Scientist: The target is a recombinase domain-containing protein from the Parcubacteria group.

Target sequence: MYKKPKNDDKYQWTNHVVGKMLYYRISESLVKRVVRFPKRTETGVAPDTIACMQSTGSKNRPSEVWTMYQSIGEKKKKIISAWRYPGVSKVGEPIPIPEEILNELTEL

Starting binder: NKQEKKIFAGLAQLFFYFVMWKDIGDAEILEALKPALEKLLEEAEKSGSKYTKKVKKLLKKVEEAIEEAKAQ

The two are predicted to dock like this:
């Protein structure tokens, strides 16, 4: 069971991201590593939002861990979502959307 | 086809931001989504896209969320 992350002067954790961390089994330390040392970073549509990732898995079964955050001032990041993508996303293509979000879109 | 894929990619991205708006905690995010959706709707209508109805539905939901945020 993952402990709920504590907010501090650098990180603010949303209820949404805590739920996604439990669902995708993404630890607080993993989220922080993705934010600090991203392999790929994309600017988001909403103001001051960043989506960033690291590669995970193996060469035979590649995957990615993604985190989306909003910058608040110069020091603080509001972590709004985190998810896993079972594959390799291409730079220059749109970021991979979480599967459950795409499923919700089909029902819209 | 390339145009349908582009419209869907835009729709999916804007929908992703919409489902997170309460966690972002700022109605100004919704107001940024509205003009982006209006532009996407124009493109979808011009091309006769099969996604036109979903774009309209999302735009309506964003407008309703803006009003909900103002009521709080």
């Amino acid at each position: 069971m993952y402990k709920k992350p504590k907010n501090d002067d650098k990180y603010q954790w949303t209820n949404h991201v805590v739920g996604k961390m439990l669902y995708y089994r993404i630890s607080e330390s993993l989220v922080k590593r993705v934010v600090r040392f991203p392999k790929r970073t994309e600017t988001g549509v909403a103001p001051d939002t960043i989506a960033c990732m690291q590669s995970t898995g193996s060469k035979n079964r590649p995957s990615e861990v993604w985190t989306m955050y909003q910058s608040i001032g110069e020091k603080k990041k509001k972590i709004i979502s985190a998810w896993r993508y079972p594959g390799v996303s291409k730079v220059g293509e749109p970021i991979p959307i979480p599967e459950e979000i795409l499923n919700e879109l089909t029902e819209l | 086809n390339k145009q349908e894929k582009k419209i869907f990619a835009g729709l999916a991205q804007l929908f992703f931001y919409f489902v997170m708006w309460k966690d972002i905690g700022d109605a100004e995010i919704l107001e940024a989504l509205k003009p982006a959706l209006e532009k996407l709707l124009e493109e979808a209508e011009k091309s006769g896209s099969k996604y036109t109805k979903k774009v309209k539905k999302l735009l309506k939901k964003v407008e309703e969320a803006i009003e909900e945020a103002k009521a709080q």

Colleague: Every structure and binding outcome here is a computed prediction, with no experimental measurement behind it.

Scientist: Tell me whether D23K, in the binder's loop after helix 1, raises, lowers or preserves binding.

Colleague: It is predicted to preserve it. D23 touches target T14 and H16 and hydrogen-bonds to the H16 backbone, while lysine keeps only the H16 contact. New contacts elsewhere, with target I80, S81 and I95, may compensate. The starting design remains the parent, the design each step builds on.

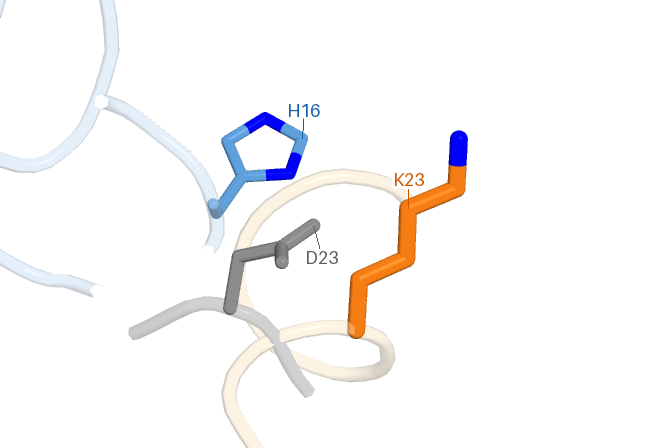
D23K beside target H16, with the old binder laid onto the new pose, the old side chain gray, the new one orange and target residues blue. These views use one predicted model apiece and draw its polar contacts as dashes; only those that persist from model to model count as bonds in the text.

Scientist: Would a variant with F16L in helix 1, D23V in the loop and K54E in helix 3 bind weaker than the parent, or stronger?

Colleague: Weaker, by prediction, and it cannot be placed reliably. In the parent, F16 lies among target M68, W83, I97, P98 and I101, and K54 hydrogen-bonds to the backbone of target L105 and T106. Leucine is smaller and glutamate cannot donate those bonds, but no single substitution can be blamed.

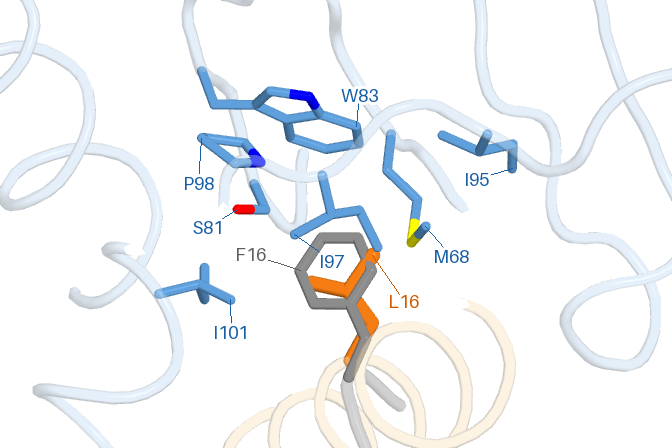
F16L with target M68, W83, I97, P98 and I101.

Scientist: If A12V in helix 1 and L58W and K61M in helix 3 were the only differences, would binding remain the same?

Colleague: No, it is expected to decrease, with the binding geometry left uncertain. Binder A12 grazes target I97, L102 and L105, while L58 skims target L108 and K61 rests against it. Extra bulk at 12 or 58 might crowd the fit.

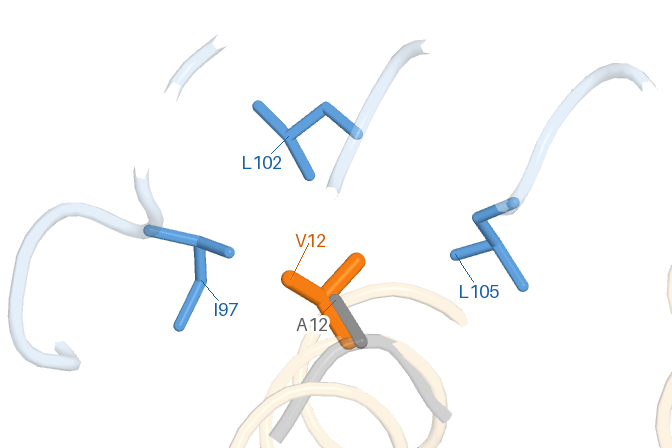
A12V laid onto the parent's pose, near target I97, L102 and L105.

Scientist: Does F16M alone raise, lower or preserve binding?

Colleague: It raises predicted binding, and this becomes the parent. Methionine keeps target I97, P98 and I101, leaves M68 and W83, and adds I95. Binder Q13 also gains target P94 and a hydrogen bond to the I95 backbone, though some contacts elsewhere go. A flexible nonpolar chain may follow this target loop better than a rigid ring.

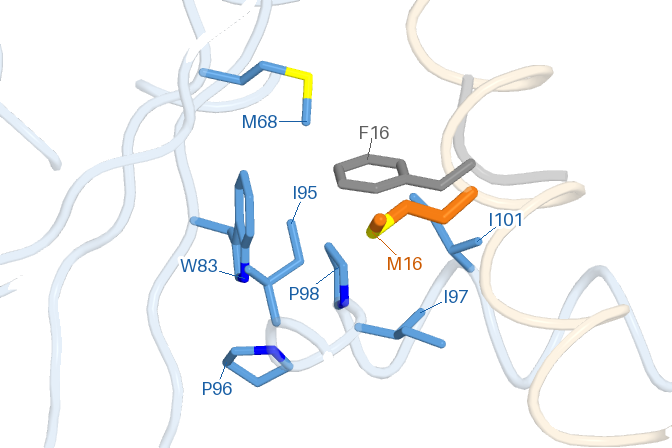
F16M with target M68, W83, I95, I97, P98 and I101.

Scientist: Would L11Q, Q13S and Y17I together, all in helix 1, bind weaker or stronger?

Colleague: Much weaker, the prediction says, with no dependable placement. In the parent, L11 covers target L105, Q13 bonds to the target I95 backbone, and Y17 lies against target V45 and M68. Adding polarity at 11 or removing the ring at 17 could spoil nonpolar packing, but their effects are entangled.

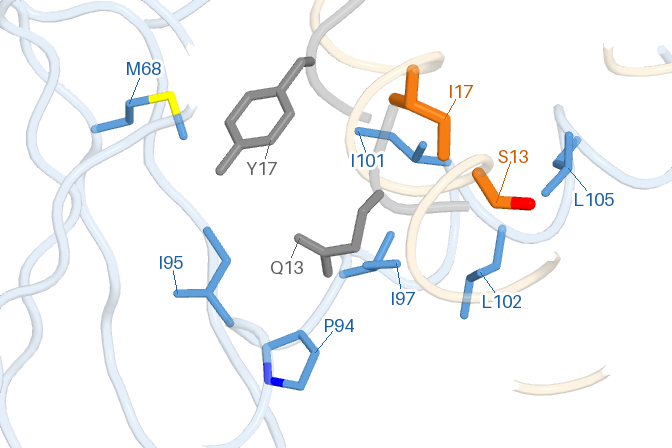
Y17I and Q13S laid onto the parent's pose, with target M68, P94, I95 and I97.

Scientist: With F15A in helix 1, L33W in helix 2 and K54H in helix 3, would binding stay the same?

Colleague: No, computed binding falls sharply, and the binder shifts. F15 spans target I101, E104, L105 and L108, whereas alanine reaches only L105. H54 touches target L105 without lysine's backbone bonds, and W33 meets target A46. A looser grip on the target's C-terminal helix is a plausible cause.

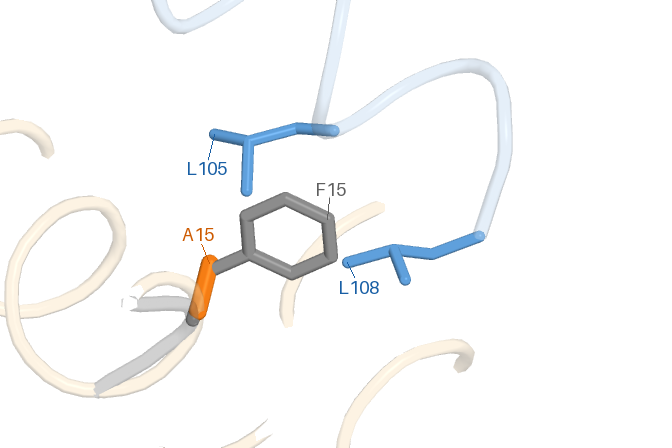
F15A near target L105 and L108, with the old binder laid onto the new pose.

Scientist: What does K57L, in helix 3, do to binding?

Colleague: It preserves it in the prediction, so the parent stays. Both side chains lean on target L108, suggesting that lysine's hydrocarbon stretch supplies this contact and its charge matters little.

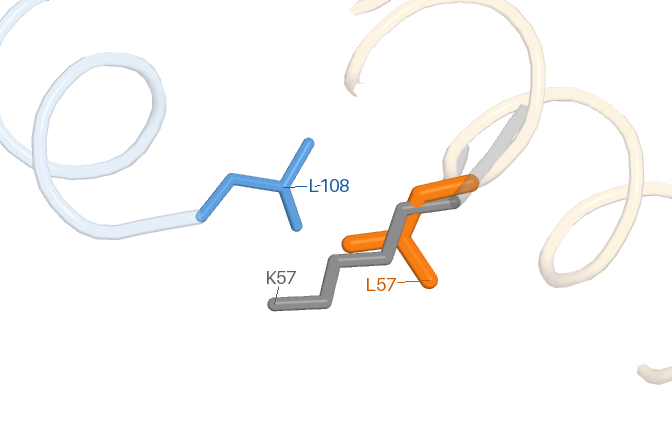
K57L beside target L108.

Scientist: Would the Q13M variant bind weaker than the parent, or stronger?

Colleague: Probably neither; they are modelled as roughly equal. Glutamine touches target P94 and I97 and bonds to the I95 backbone. Methionine instead rests against I95, and binder L14 regains target V45. Nonpolar contact may make up for the bond, or the bond may be worth little.

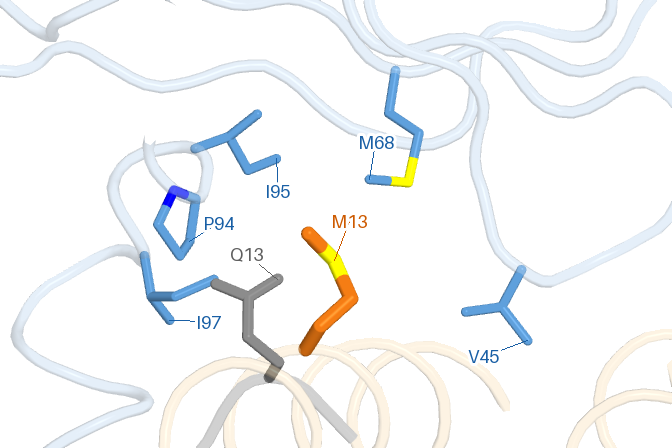
Q13M with target V45, M68, P94, I95 and I97.

Scientist: If K54I were the only difference, would binding remain the same?

Colleague: No, it is predicted to decrease. K54 hydrogen-bonds to the backbone of target L105, T106 and L108, while isoleucine only brushes L105 and L108. Lysine probably suits the exposed carbonyls where the target helix ends. A new bond from binder K57 to the L108 backbone apparently cannot compensate.

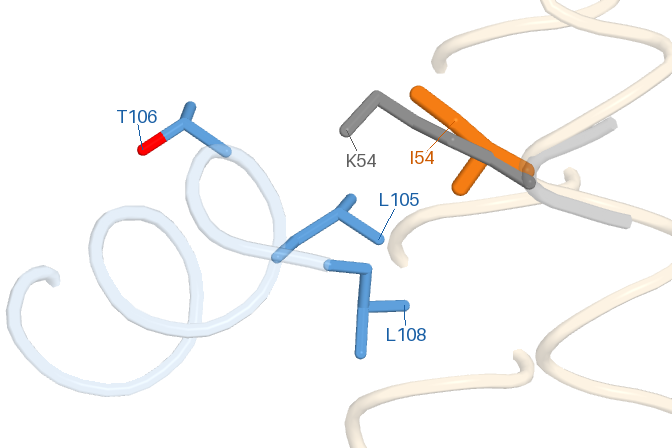
K54I with target L105, T106 and L108.

Scientist: Do Q13M and W21V in helix 1, with L58V in helix 3, raise, lower or preserve binding?

Colleague: They lower modelled binding. Valine gives up W21's contacts with target A46 and I80. The binder moves, bringing M13 onto target V45, M68 and I95 and V58 onto target L105, which binder F8 and L11 leave. Since Q13M alone is neutral, the valines or the combination seem responsible.

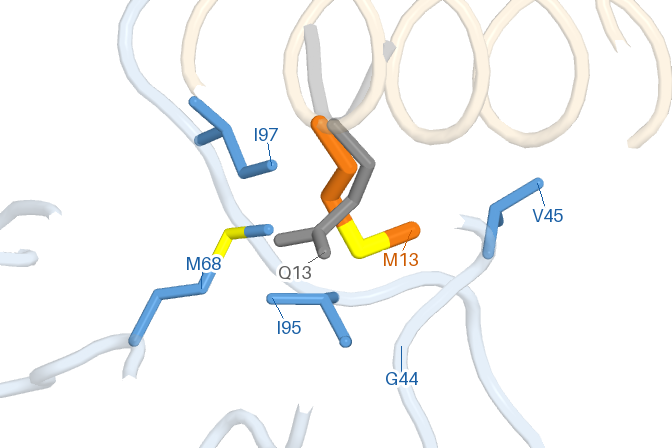
Q13M near target V45, M68 and I95, with the old binder laid onto the new pose.

Scientist: Would Q13N and K57G, with I24L in the loop, bind weaker or stronger?

Colleague: About equally, by prediction, so none is kept. N13 loses the backbone bond to target I95, residue 24 trades target I80 for T14, and binder positions 57 and 61 let go of target L108. These changes could each be minor, or gains and losses could cancel.

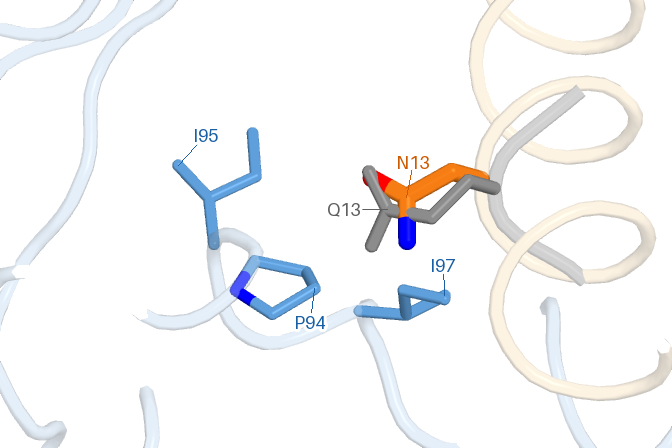
Q13N with target P94, I95 and I97.

Scientist: With L11E alone, would binding be unchanged?

Colleague: No, a large decrease is expected. Glutamate still lies against target L105, but binder K54 loses its bond to target T106 and K57 leaves target L108. The likely cost is holding a charge against a nonpolar side chain, partly away from water.

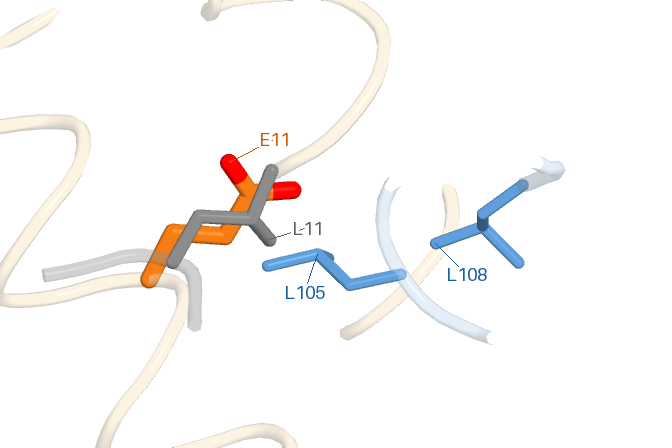
L11E beside target L105 and L108.

Scientist: Tell me what Q13S does by itself.

Colleague: It preserves predicted binding, and the parent stands. Serine only grazes target P94 and I97 and makes no bond to I95, so that bond looks dispensable. This points to L11Q, Y17I or both in the earlier step containing Q13S.

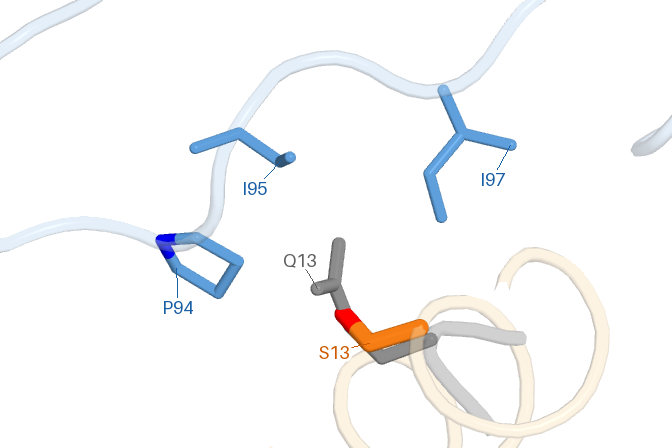
Q13S with target P94, I95 and I97.

Scientist: Would Q13L, I24Y and K54Y together bind weaker or stronger?

Colleague: Far weaker, as modelled, and in a different position. L13 moves to target V45, A46 and M68, Y24 bonds to the backbone of target W13 and T14, and Y54 touches target L102 and L105 without lysine's bonds. Binder M16 loses target I95 and P98. The new contacts apparently cannot replace the parent's arrangement.

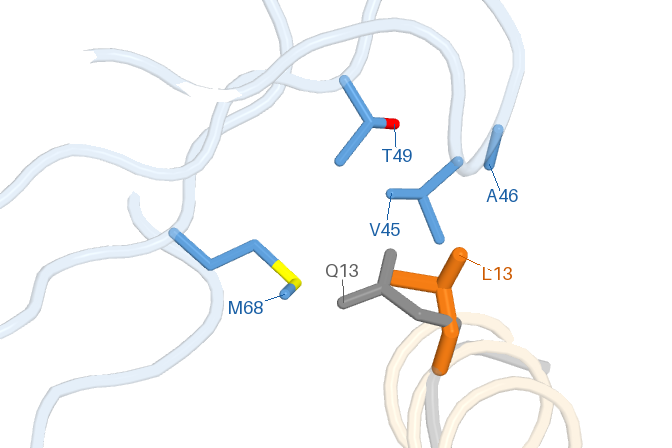
Q13L near target V45, A46 and M68, with the old binder laid onto the new pose.

Scientist: If Q13I were the only substitution, would binding remain the same?

Colleague: No, it is predicted to drop steeply. Isoleucine keeps target I97 but swaps P94 and I95 for V45 and M68. The binder shifts, with F8 leaving target L105 and M16 leaving target I95 and P98. Methionine is tolerated here, so isoleucine's stiffer bulk is a likelier cause than hydrophobicity.

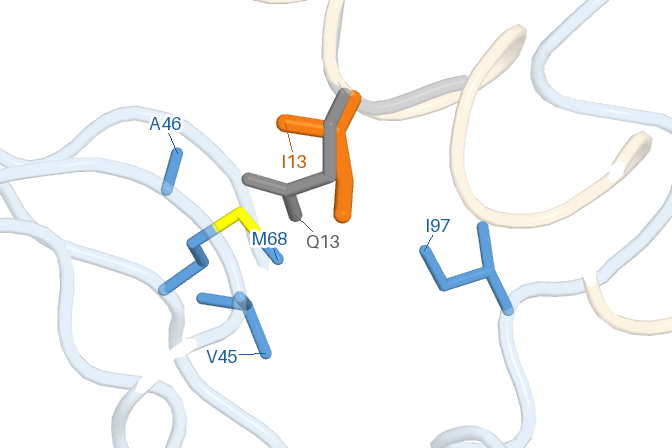
Q13I near target V45, M68 and I97, with the old binder laid onto the new pose.

Scientist: Does I24L alone raise, lower or preserve binding?

Colleague: It raises predicted binding greatly and is carried forward. Leucine keeps target I80 and adds T14, perhaps because branching farther from the backbone lets it bridge them, though so modest a change hardly explains the size of the gain. Earlier, Q13N, K57G or both presumably masked this benefit.

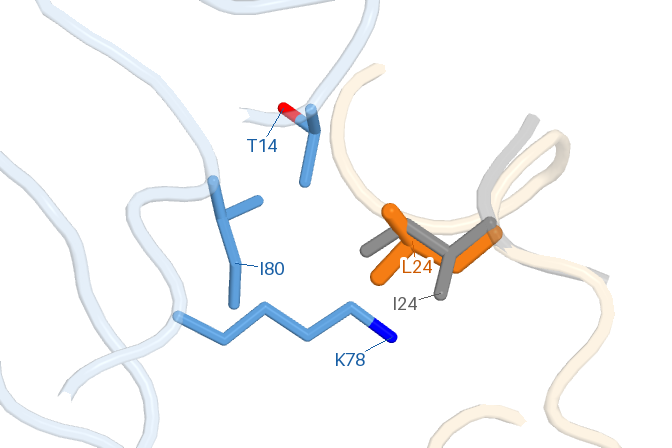
I24L with target T14, K78 and I80.

Scientist: Would M20L, in helix 1, bind weaker than this parent, or stronger?

Colleague: Much weaker, by prediction. M20 reaches target M68, S81, W83, P98 and I101, while leucine meets only target H16 and S81. Binder M16 also loses target I95, and W21 loses target V45 and A46. Leucine seems too short or ill-shaped to fill this largely nonpolar pocket.

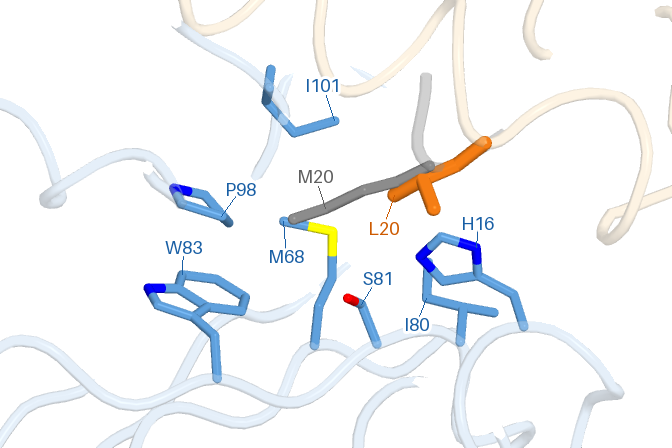
M20L with target H16, M68, S81, W83, P98 and I101.

Scientist: With Q13T, M20F and W21F, all in helix 1, would binding remain the same?

Colleague: No, it is expected to increase, and all three are kept. F20 retains methionine's partners and adds target H16 and I80. F21 keeps target A46 and exchanges V45 and M68 for I80, which binder L24 releases. T13 only skims target P94 and I97, while binder Y17 gains target G44 and a bond to the V45 backbone. Fuller packing at 20 is a plausible reason, but no variant isolates it.

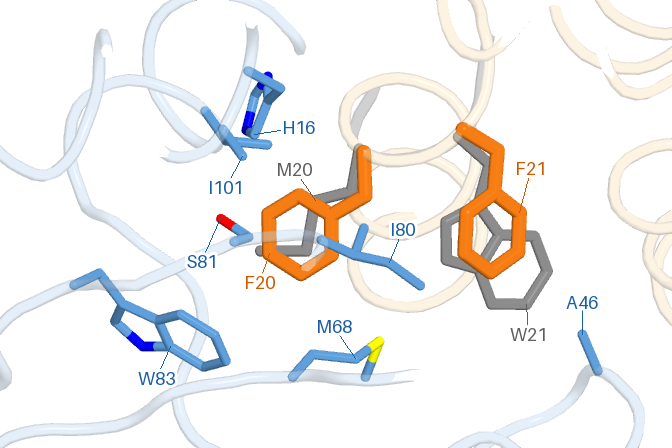
M20F and W21F with target H16, A46, M68, I80 and W83.

Scientist: Which design is best overall?

Colleague: The one carrying Q13T, F16M, M20F, W21F and I24L. It has a confidently modelled interface and is predicted to bind far better than the start.

Final binder: NKQEKKIFAGLATLFMYFVFFKDLGDAEILEALKPALEKLLEEAEKSGSKYTKKVKKLLKKVEEAIEEAKAQ

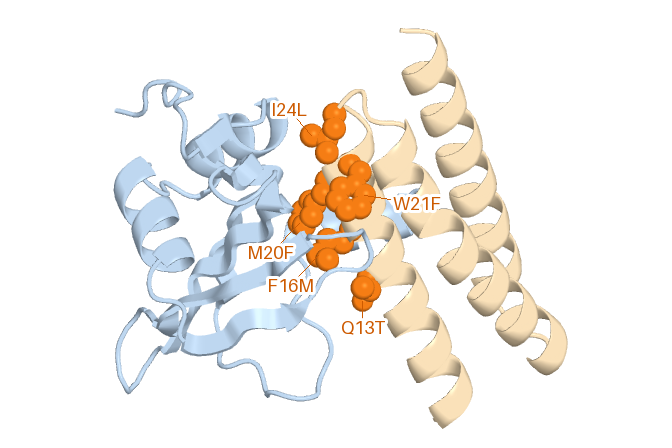
The final complex, with the target pale blue, the binder pale orange and side chains that differ from the start as orange spheres.

Scientist: What does this target want from a binder?

Colleague: The predictions favor a closely fitted nonpolar face on helix 1. Binder F8, L11 and F15 cover target L105, flexible methionine at 16 follows target I95, I97, P98 and I101, and Y17 meets target V45 and M68. Position 20 does best with a long or aromatic side chain reaching target M68 and W83, alongside an aromatic residue at 21. Beyond that helix, they favor leucine at 24 against target T14, and lysine at 54 to hydrogen-bond with the target's C-terminal backbone.

Binder positions 23 and 57 tolerate the single substitutions tried, and 13 accepts small polar or flexible side chains. The predictions argue against glutamate at 11, isoleucine at 13, leucine at 20 and giving up lysine at 54. Smaller, nonaromatic residues at 15, 17 and 21 also look risky, though that evidence comes only from combined substitutions.